Fitting a minibinder to beta-phosphoglucomutase

A histidine on a helix of beta-phosphoglucomutase marked one end of the site, where the terminal tyrosine of an 86-residue minibinder came to rest. The binder's first and third helices lay along another target helix nearby. Every structure and outcome described here was computed from modelled interfaces, and none was measured.

Target sequence: MKLVIFDLDGVIVSTDELHYQAWKRIAEQETIPFDRNINNRLRGVSRKESLEIILSYSPKQYTKNQKEVLMEQKNAYYVSSLKDLTSQDILPGVTEVLKELKQRKIKVSIASSSKNARLILKQIGLLDVFDSIVDGNMITHSKPHPEVFQQAAQALKVPCENALVVEDARSGIDGALKANMLAIGIGDAARYDKCHFKILALNELIPILEKISVKQCSRHSLKKGEL

Starting binder: QSNSSAEELASMDRMIQILADLIRNNGNGDAKEARELLEQLYELRAKFRRSGDDDDDDDDDEEFEELFRRFMKLMRQVFGDDDDRY

Predicted complex (target, then binder):
């Protein structure tokens, strides 16, 4: 393996609390009951669907324009809170794994559907660590479309068979598979049957890379012996 | 029609609040366009309130739609068109 492509949210950093607080502000403004149980229904759905779920708890009717304003207002709250992120918001094991990959001369990349990925990376002190960053401003299709992963590998001129993806979402695993890349599930994706590997902590990545490297070496040695 | 005016006033109040917060938090960056739009929204809101007994002011509705379009464009320029799943 010559490249590890990381999803940002749920792998490098968690922004779940910031999203929860932004939606909570919207719900309070609209006099809608909102708690962590309702927030759990928002996992893995779009901003538009999230708003529709929240508004389903209100007897009030909302026009298309009112919904659009609420979505922009939620995004503004969320983006404004990103400046409060620090290196303390880096998920466990991330810094150590990134250092180890650099020592092994394995390239590292971000592939995120978020248009705020670079701001997040800047706030947590990791902006300059990654060899390539593909964010929501650079893609036409979100996960599970493979575009974000393909662009991350293409920017570094690494073939898909030499790239490995770490993802916490089923849609990201599906995108990696469609890109013909190895897929490692962490978090919620650690229960997804389509993953090639499943981990509970990011430090488990290093033994997996060593195991893959030994197999690739053995196959090349056999081919050379034939000549 | 009269219900539309109340909905438009409520929408303007929301947009005004958002723009005021943007100006407060962003200093001189994108604040120039936000200030211009905020002033126009204040003027239109005052016009809706002063002309409240005039039921035939369709030009105000057209101005509202134009200011709304400019607001949406500005928000996407400042915060991005984020396709995040939350």
């Amino acid at each position: 393996m010559k490249l590890v492509i990381f999803d940002l949210d749920g792998v490098i950093v968690s922004t779940d609390e910031l999203h929860y607080q932004a939606w909570k502000r919207i719900a309070e403004q609209e006099t809608i009951p909102f708690d962590r149980n309702i927030n759990n229904r928002l996992r893995g759905v779009s901003r538009k669907e999230s708003l529709e779920i929240i508004l389903s708890y209100s007897p009030k009717q909302y026009t298309k324009n009112q919904k659009e304003v609420l979505m922009e207002q939620k995004n503004a709250y969320y983006v404004s809170s990103l400046k409060d992120l620090t290196s303390q918001d880096i998920l466990p094991g991330v810094t150590e794994v990134l250092k180890e990959l650099k020592q092994r001369k394995i390239k590292v990349s971000i592939a995120s559907s978020s248009k705020n990925a670079r701001l997040i990376l800047k706030q947590i002190g990791l902006l300059d660590v990654f060899d390539s960053i593909v964010d929501g401003n650079m893609i036409t299709h979100s996960k599970p479309h493979p575009e974000v992963f393909q662009q991350a590998a293409q920017a570094l001129k690494v073939p898909c068979e030499n790239a490995l993806v770490v993802e916490d979402a089923r849609s990201g695993i599906d995108g990696a598979l469609k890109a013909n890349m190895l897929a490692i599930g962490i978090g919620d994706a650690a229960r997804y049957d389509k993953c090639h590997f499943k981990i509970l902590a990011l430090n488990e990545l290093i033994p997996i890379l060593e195991k893959i490297s030994v197999k690739q070496c053995s196959r090349h040695s056999l081919k050379k012996g034939e000549l | 029609q009269s219900n539309s005016s109340a909905e438009e006033l409520a929408s303007m109040d929301r947009m005004i609040q958002i723009l005021a917060d943007l100006i407060r938090n962003n200093g001189n960056g994108d604040a120039k366009e936000a200030r211009e739009l905020l002033e126009q929204l204040y003027e239109l809101r005052a016009k809706f309130r002063r002309s409240g007994d005039d039921d035939d002011d369709d030009d105000d509705d057209e101005e509202f739609e134009e200011l709304f379009r400019r607001f949406m464009k500005l928000m996407r320029q400042v915060f991005g068109d984020d396709d995040d799943r939350y």

Each candidate was made by changing the template, the best binder so far, and was compared with it. Initially, binder Arg14 formed a salt bridge with target Glu30, while Ile18, Phe68, Met72, Met75 and Phe79 covered the target helix from Asn65 to Val79. An aspartate-rich tail led to binder Tyr86, beside target His19.

The first candidate combined N3M and F68Y. Binder Asn3, in the first helix, had no steady contact, whereas Phe68, in the third, packed against target Asn65 and Val69. The variant was predicted to bind far less tightly than the template, and no reliable bound structure emerged. The added hydroxyl may have been hard to accommodate in a packed position, although the methionine could also have been responsible.

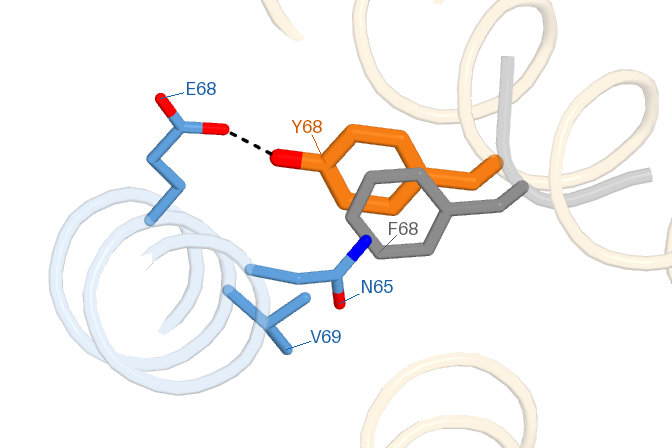
F68Y beside target Asn65, Glu68 and Val69, with the old side chain gray, the new one orange and target residues blue. Dashes in these pictures mark polar contacts in a single prediction; the text follows the consensus of the predictions, so the two can differ.

The next changes were S11V, D21V and Y86P. In the first helix, Ser11 grazed target Gln66 and Asp21 had no steady partner. Tyr86 hydrogen-bonded to target Asp16, packed against His19, Leu42 and Arg43, and made a backbone hydrogen bond with Lys74. Together the changes made the predicted interaction much stronger, and this candidate became the template. Val11 now packed against target Gln66, Val21 brushed Ser80, and Pro86 made backbone hydrogen bonds with His19 and Lys74. Binder Ile18, Gln77 and Phe79 gained contacts with target Glu72, Lys115 and Asn75, respectively. The valines may have supplied a better packing surface and proline a stiffer tail, but their contributions could not be separated.

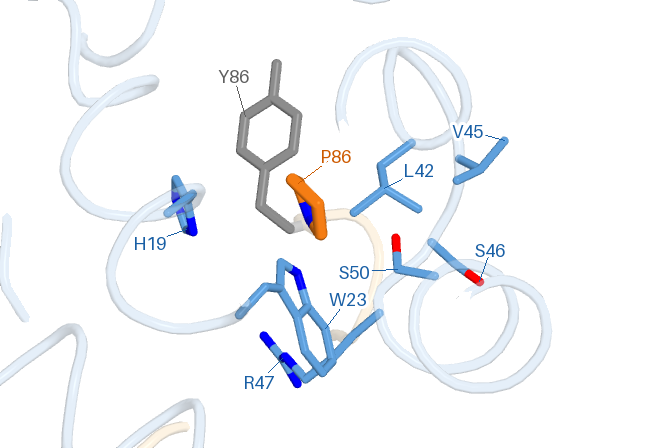
Y86P among target His19, Trp23, Leu42 and Arg47.

I18Q and D84W were then tried together. Ile18 packed against target Glu72 and Gln73, and Asp84, in the tail, lay lightly against Val45, Ser46 and Ser171. The predicted affinity trailed that of the template by a wide margin. Gln18 kept only target Gln73, Trp84 merely grazed Val45, and binder Phe79 lost Asn75. A few contacts formed elsewhere, but the large indole apparently found no pocket to repay its presence.

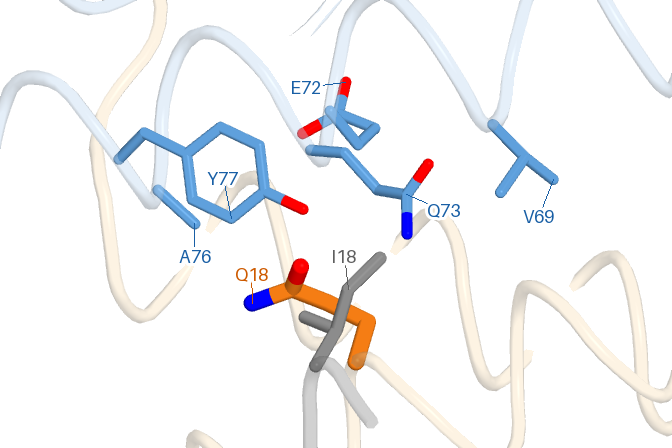
I18Q facing target Glu72, Gln73 and Ala76.

E7D shortened an acidic side chain in the first helix that only skimmed target Thr63 and Gln66. Candidate and template were about equivalent in predicted binding, so the template was retained. Asp7 packed against target Thr63, and binder Arg76 gained a backbone hydrogen bond with Lys115. This peripheral position seemed to accept either acid.

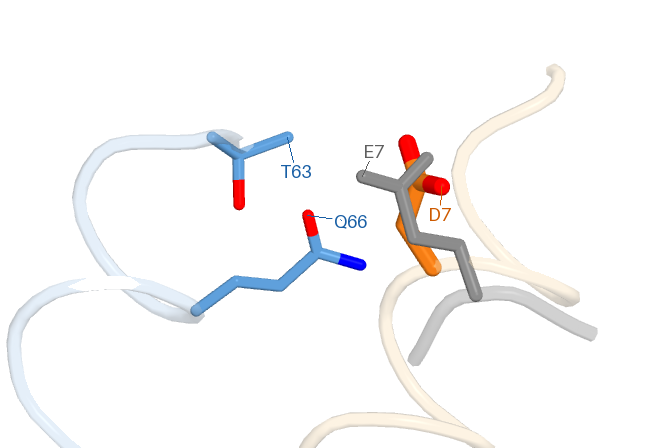
E7D near target Thr63 and Gln66.

Another candidate paired M75Y with R85E. Met75, in the third helix, packed against target Glu72, and Arg85, in the tail, shared a backbone-to-backbone hydrogen bond with target Arg47. This variant was expected to bind much less tightly than the template. It could not be placed on the target with confidence, so no contacts explained the loss. A rigid ring may have fitted poorly where flexible methionine had lain, but the charge reversal was not tested separately.

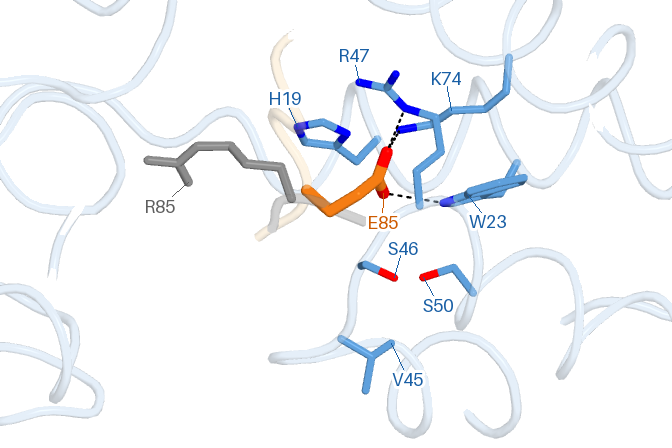
R85E near target Trp23, Arg47 and Lys74.

M15Y and Q77L altered both contacting helices. Met15 rested on target Val69, and Gln77 had a backbone hydrogen bond with Lys115. Relative to the template, the pair made the modelled interaction far weaker. Again the binder had no dependable position. Crowding around target Val69 was one possible cause, and the loss of a polar side chain near the tail was another.

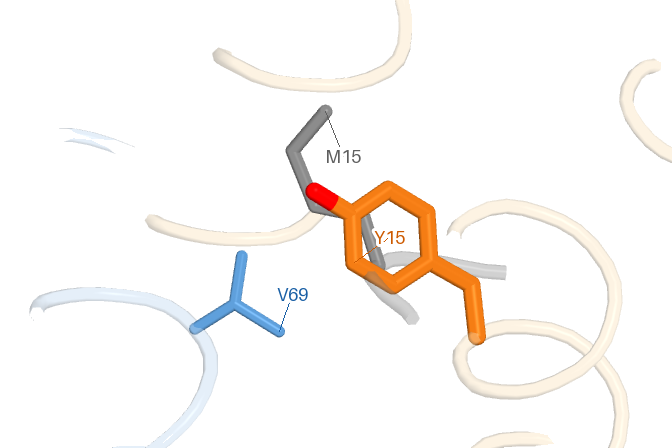
M15Y beside target Val69.

I18E, F71L and Q77E followed. Ile18 and the third helix's Phe71 both packed against target Glu72, with Ile18 also on Gln73, while Gln77 bonded to Lys115. The computed affinity fell far below the template's. The binder shifted, and although Glu18 hydrogen-bonded to target Gln73, neither Leu71 nor Glu77 held a steady contact. Replacing hydrophobic cover with a negative charge near target Glu72 was probably unfavorable.

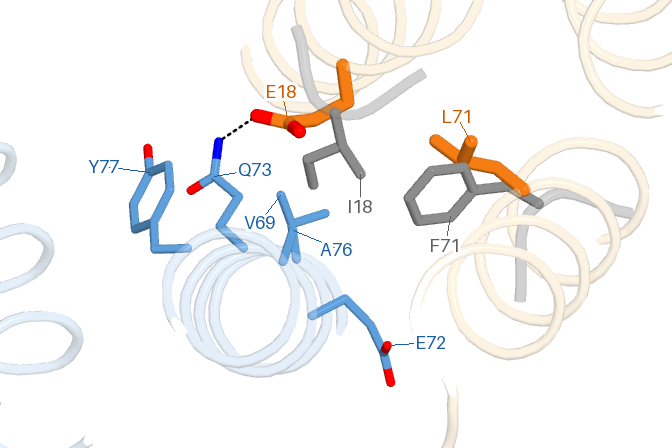
I18E and F71L opposite target Val69, Glu72 and Gln73.

F64L changed a single third-helix residue that lay just within reach of target Asn65. In the predicted comparison with the template, the candidate was weaker. Leu64 had no steady target contact. So faint a lost contact hardly explained the result, and the ring may also have supported the binder's own helical packing.

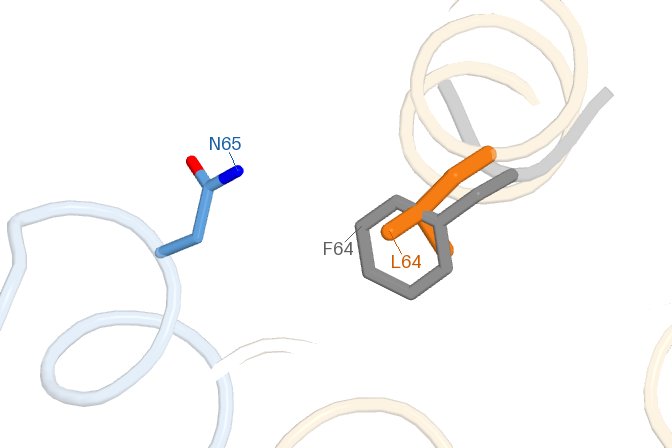
F64L near target Asn65.

Q77R, V78G and F79L rebuilt the end of the third helix. Gln77 bonded to target Lys115, Val78 grazed it, and Phe79 spread across Asn75, Ala76 and Val79. The resulting variant was predicted to hold the target far less tightly. Arg77 only brushed the lysine, Gly78 made no steady contact, and Leu79 reached target Val79 alone. A smaller packing surface, a helix-loosening glycine and a positive charge near lysine could each have outweighed a new hydrogen bond from binder Arg14 to target Gln29.

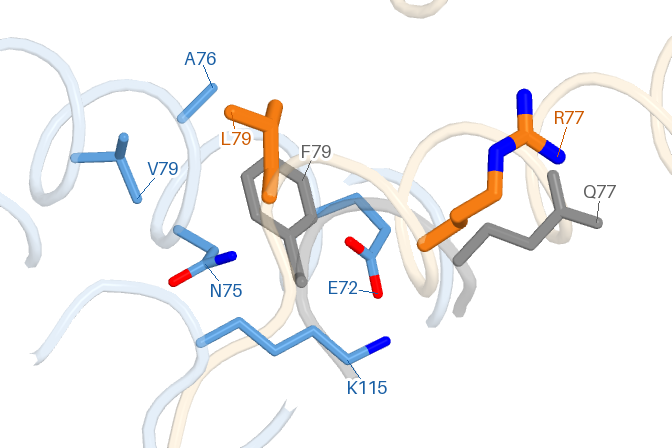
F79L and Q77R with target Asn75, Ala76, Val79 and Lys115.

The next candidate carried M75D, R76H and P86G. Met75 lay on target Glu72, Arg76 skimmed Lys115, and Pro86 bonded through its backbone to His19 and Lys74. These changes greatly weakened the predicted interaction, and no credible complex was obtained. Aspartate would have faced a like charge at target Glu72, and glycine would have loosened the terminus, but both explanations remained conjecture.

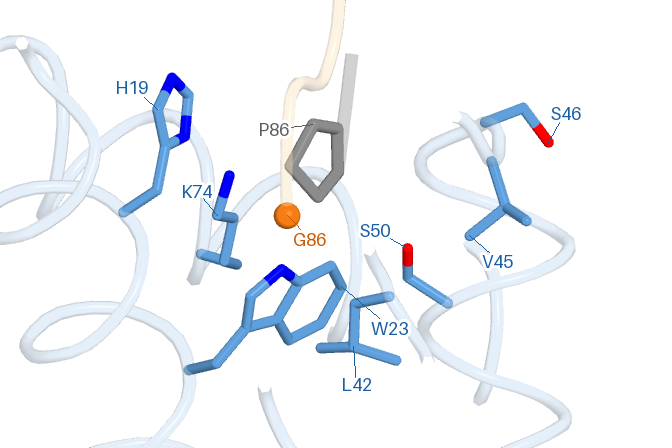
P86G near target His19, Leu42 and Lys74.

D84N removed one charge from the tail, where Asp84 lightly touched target Val45, Ser46 and Ser171. The expected affinity roughly equalled that of the template, which stayed in place. Asn84 still grazed target Val45 and Ser46. In this template, a small polar residue apparently served about equally well with or without the charge.

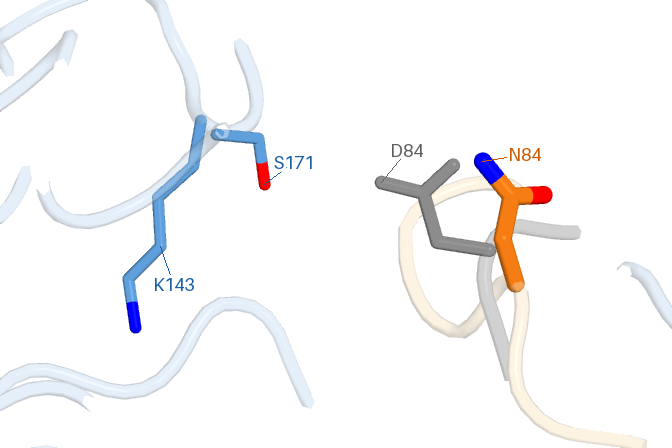
D84N with target Lys143 and Ser171.

R76K, G80L and P86L came next. Arg76 and Gly80, on either side of the third helix's end, both skirted target Lys115, and Pro86 had its backbone bonds to His19 and Lys74. Against the template, predicted binding was weaker. Lys76 and Leu80 made only glancing contacts. Leu86 packed against target His19 and Leu42 and kept the Lys74 bond, but lost the bond to His19. The extra hydrophobic contact may not have compensated for disturbing glycine and proline, whose unusual backbone preferences often shape loops.

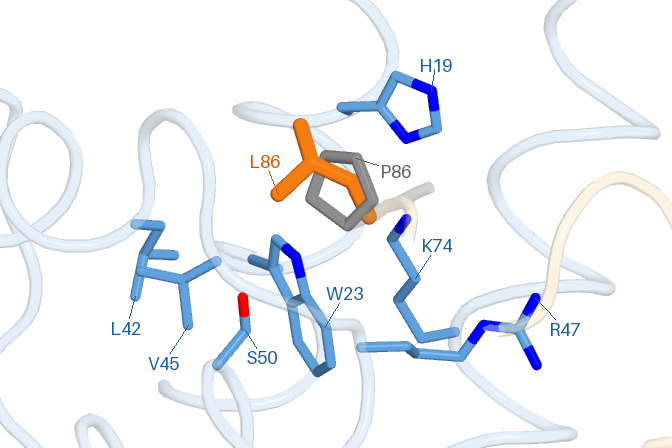
P86L among target His19, Leu42 and Lys74.

V21L, M75F and P86K enlarged three side chains. Val21 had brushed target Ser80, Met75 had packed against Glu72, and Pro86 had bonded to His19 and Lys74. The variant was modelled as binding far less tightly than the template. Yet Leu21 reached target Tyr77, Phe75 added Ala76, and Lys86 formed a salt bridge with Asp16. Binder Ile18 lost target Glu72, perhaps because the added bulk disturbed the fit between helices, but the contacts did not account for so large a decline.

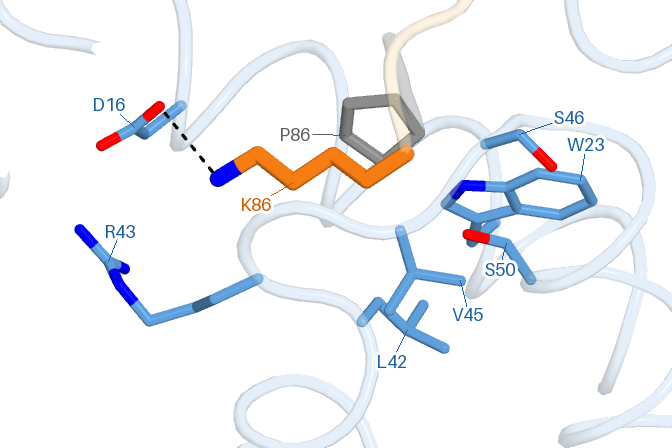
P86K near target Asp16, Leu42 and Arg43.

Another combination was F68L, Q77N and P86L. Phe68 spanned target Asn65 and Val69, Gln77 bonded to Lys115, and Pro86 to His19 and Lys74. Relative to the template, the computed interaction became much weaker. Asn77 preserved its backbone bond, and Leu86 made the same contacts as before, but Leu68 no longer reached target Val69. That lost hydrophobic packing was a plausible contributor, though it was not isolated.

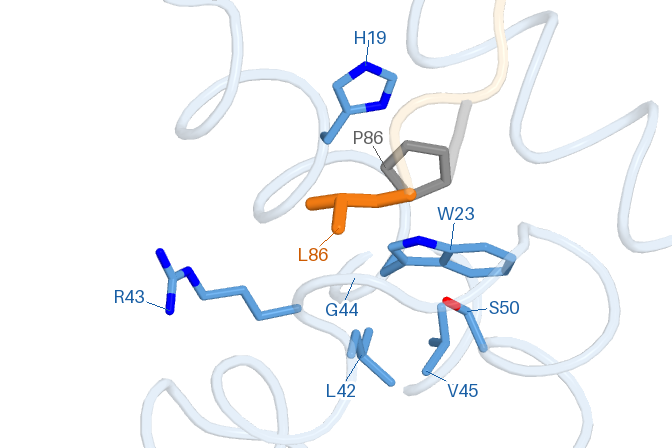
P86L beside target His19, Leu42 and Arg43.

E65N, F79H and R85E were tested together. Binder Glu65, in the third helix, grazed target Asn65; Phe79 covered target Asn75, Ala76 and Val79; and Arg85 shared its backbone bond with Arg47. The predicted affinity trailed the template's. The new asparagine made no steady contact, but His79 kept its packing partners and added hydrogen bonds to target Asn75, and Glu85 formed salt bridges with Arg47 and Lys74. Meanwhile, binder Gln77 and Pro86 lost their bonds to target Lys115 and Lys74. Those losses, or a more polar ring over alanine and valine, may have outweighed the gains.

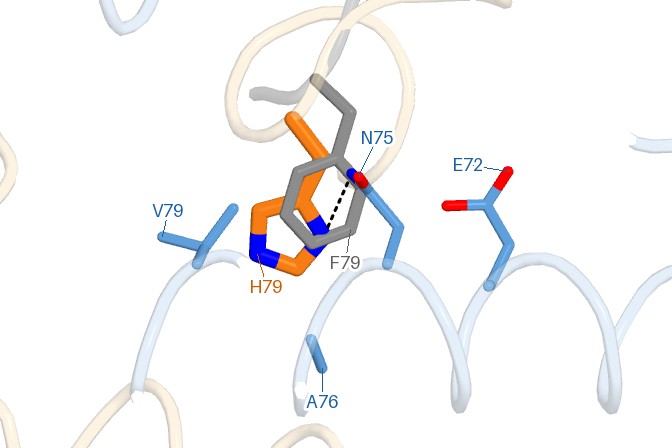
F79H against target Asn75, Ala76 and Val79.

M72I placed a branched side chain in the third helix, where methionine packed against target Glu68 and Glu72. Compared with the template, this candidate was predicted to be stronger, and it became the new template. Ile72 kept both partners. Binder Arg76 gained a salt bridge with target Glu72, Phe71 moved from Glu72 to Val69, and Glu7 settled on Thr63, while Ile18 lost Glu72 and Gln77 lost Lys115. The less flexible isoleucine may have seated the helix better. The same three gains had accompanied I18Q and D84W, however, so they alone did not explain the improvement.

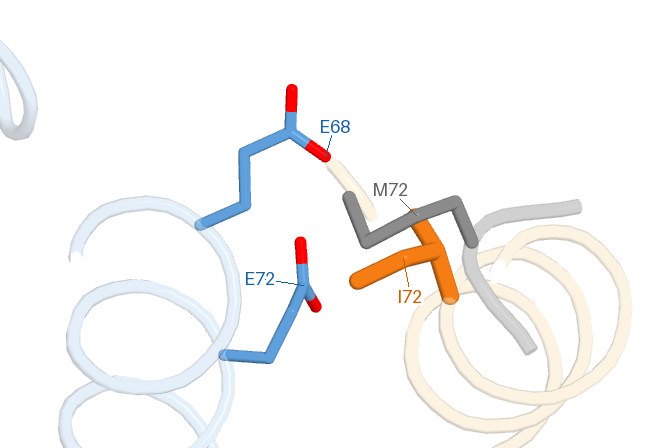
M72I against target Glu68 and Glu72.

I18T and R85E were made on this template, in which Ile18 packed against target Gln73 and Arg85 hydrogen-bonded to the backbone of Leu42. The variant was predicted to bind more tightly, and both changes were kept. Thr18 remained on target Gln73, binder Gln17 gained a hydrogen bond to it, and Val21 packed against Ala76 and Tyr77. Glu85 formed salt bridges with target Arg47 and Lys74, hydrogen-bonded to Trp23, and packed against Trp23, Ser46 and Arg47, although binder Asp82 and Asp84 gave up some contacts. An acid plausibly suited this basic patch, and threonine preserved isoleucine's branched shape. Neither change was isolated, and the two earlier candidates containing R85E had fared worse, so any benefit from it apparently depended on the accompanying residues.

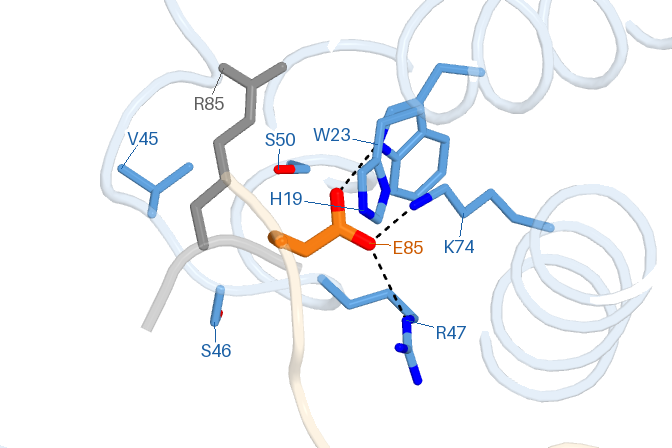
R85E among target Trp23, Ser46, Arg47 and Lys74.

That candidate was the best overall. It carried S11V, I18T, D21V, M72I, R85E and Y86P, had a confidently modelled interface, and was predicted to bind far more strongly than the starting design.

Final binder: QSNSSAEELAVMDRMIQTLAVLIRNNGNGDAKEARELLEQLYELRAKFRRSGDDDDDDDDDEEFEELFRRFIKLMRQVFGDDDDEP

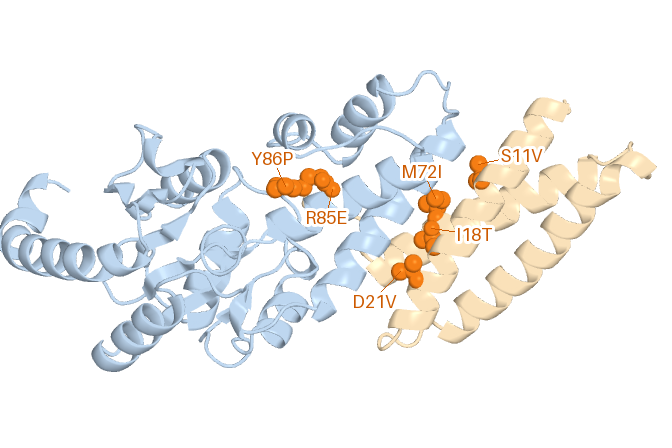
The final complex, with the target pale blue, the binder pale orange and side chains that differ from the start shown as orange spheres.

The predictions favored close, mostly hydrophobic packing along the target helix from Asn65 to Val79. On the binder, this meant phenylalanines at 68, 71 and 79, methionines at 15 and 75, and compact branched residues at 11, 18, 21 and 72. Of these, only the preference for isoleucine at 72 was shown by a single change. Binder Arg14 and Arg76 complemented target Glu30, Glu68 and Glu72, while the acidic tail, including Glu85 and ending in Pro86, met target Arg47, Lys74 and Lys115 near His19 and Trp23. Aspartate at binder position 7 and asparagine at 84 were tolerated. The predictions disfavored leucine at 64 and, always in combination with other changes, leucine in place of the interface phenylalanines, rings at 15 or 75, acids at 18 or 75 facing target Glu72, tryptophan at 84, and replacement of the terminal proline.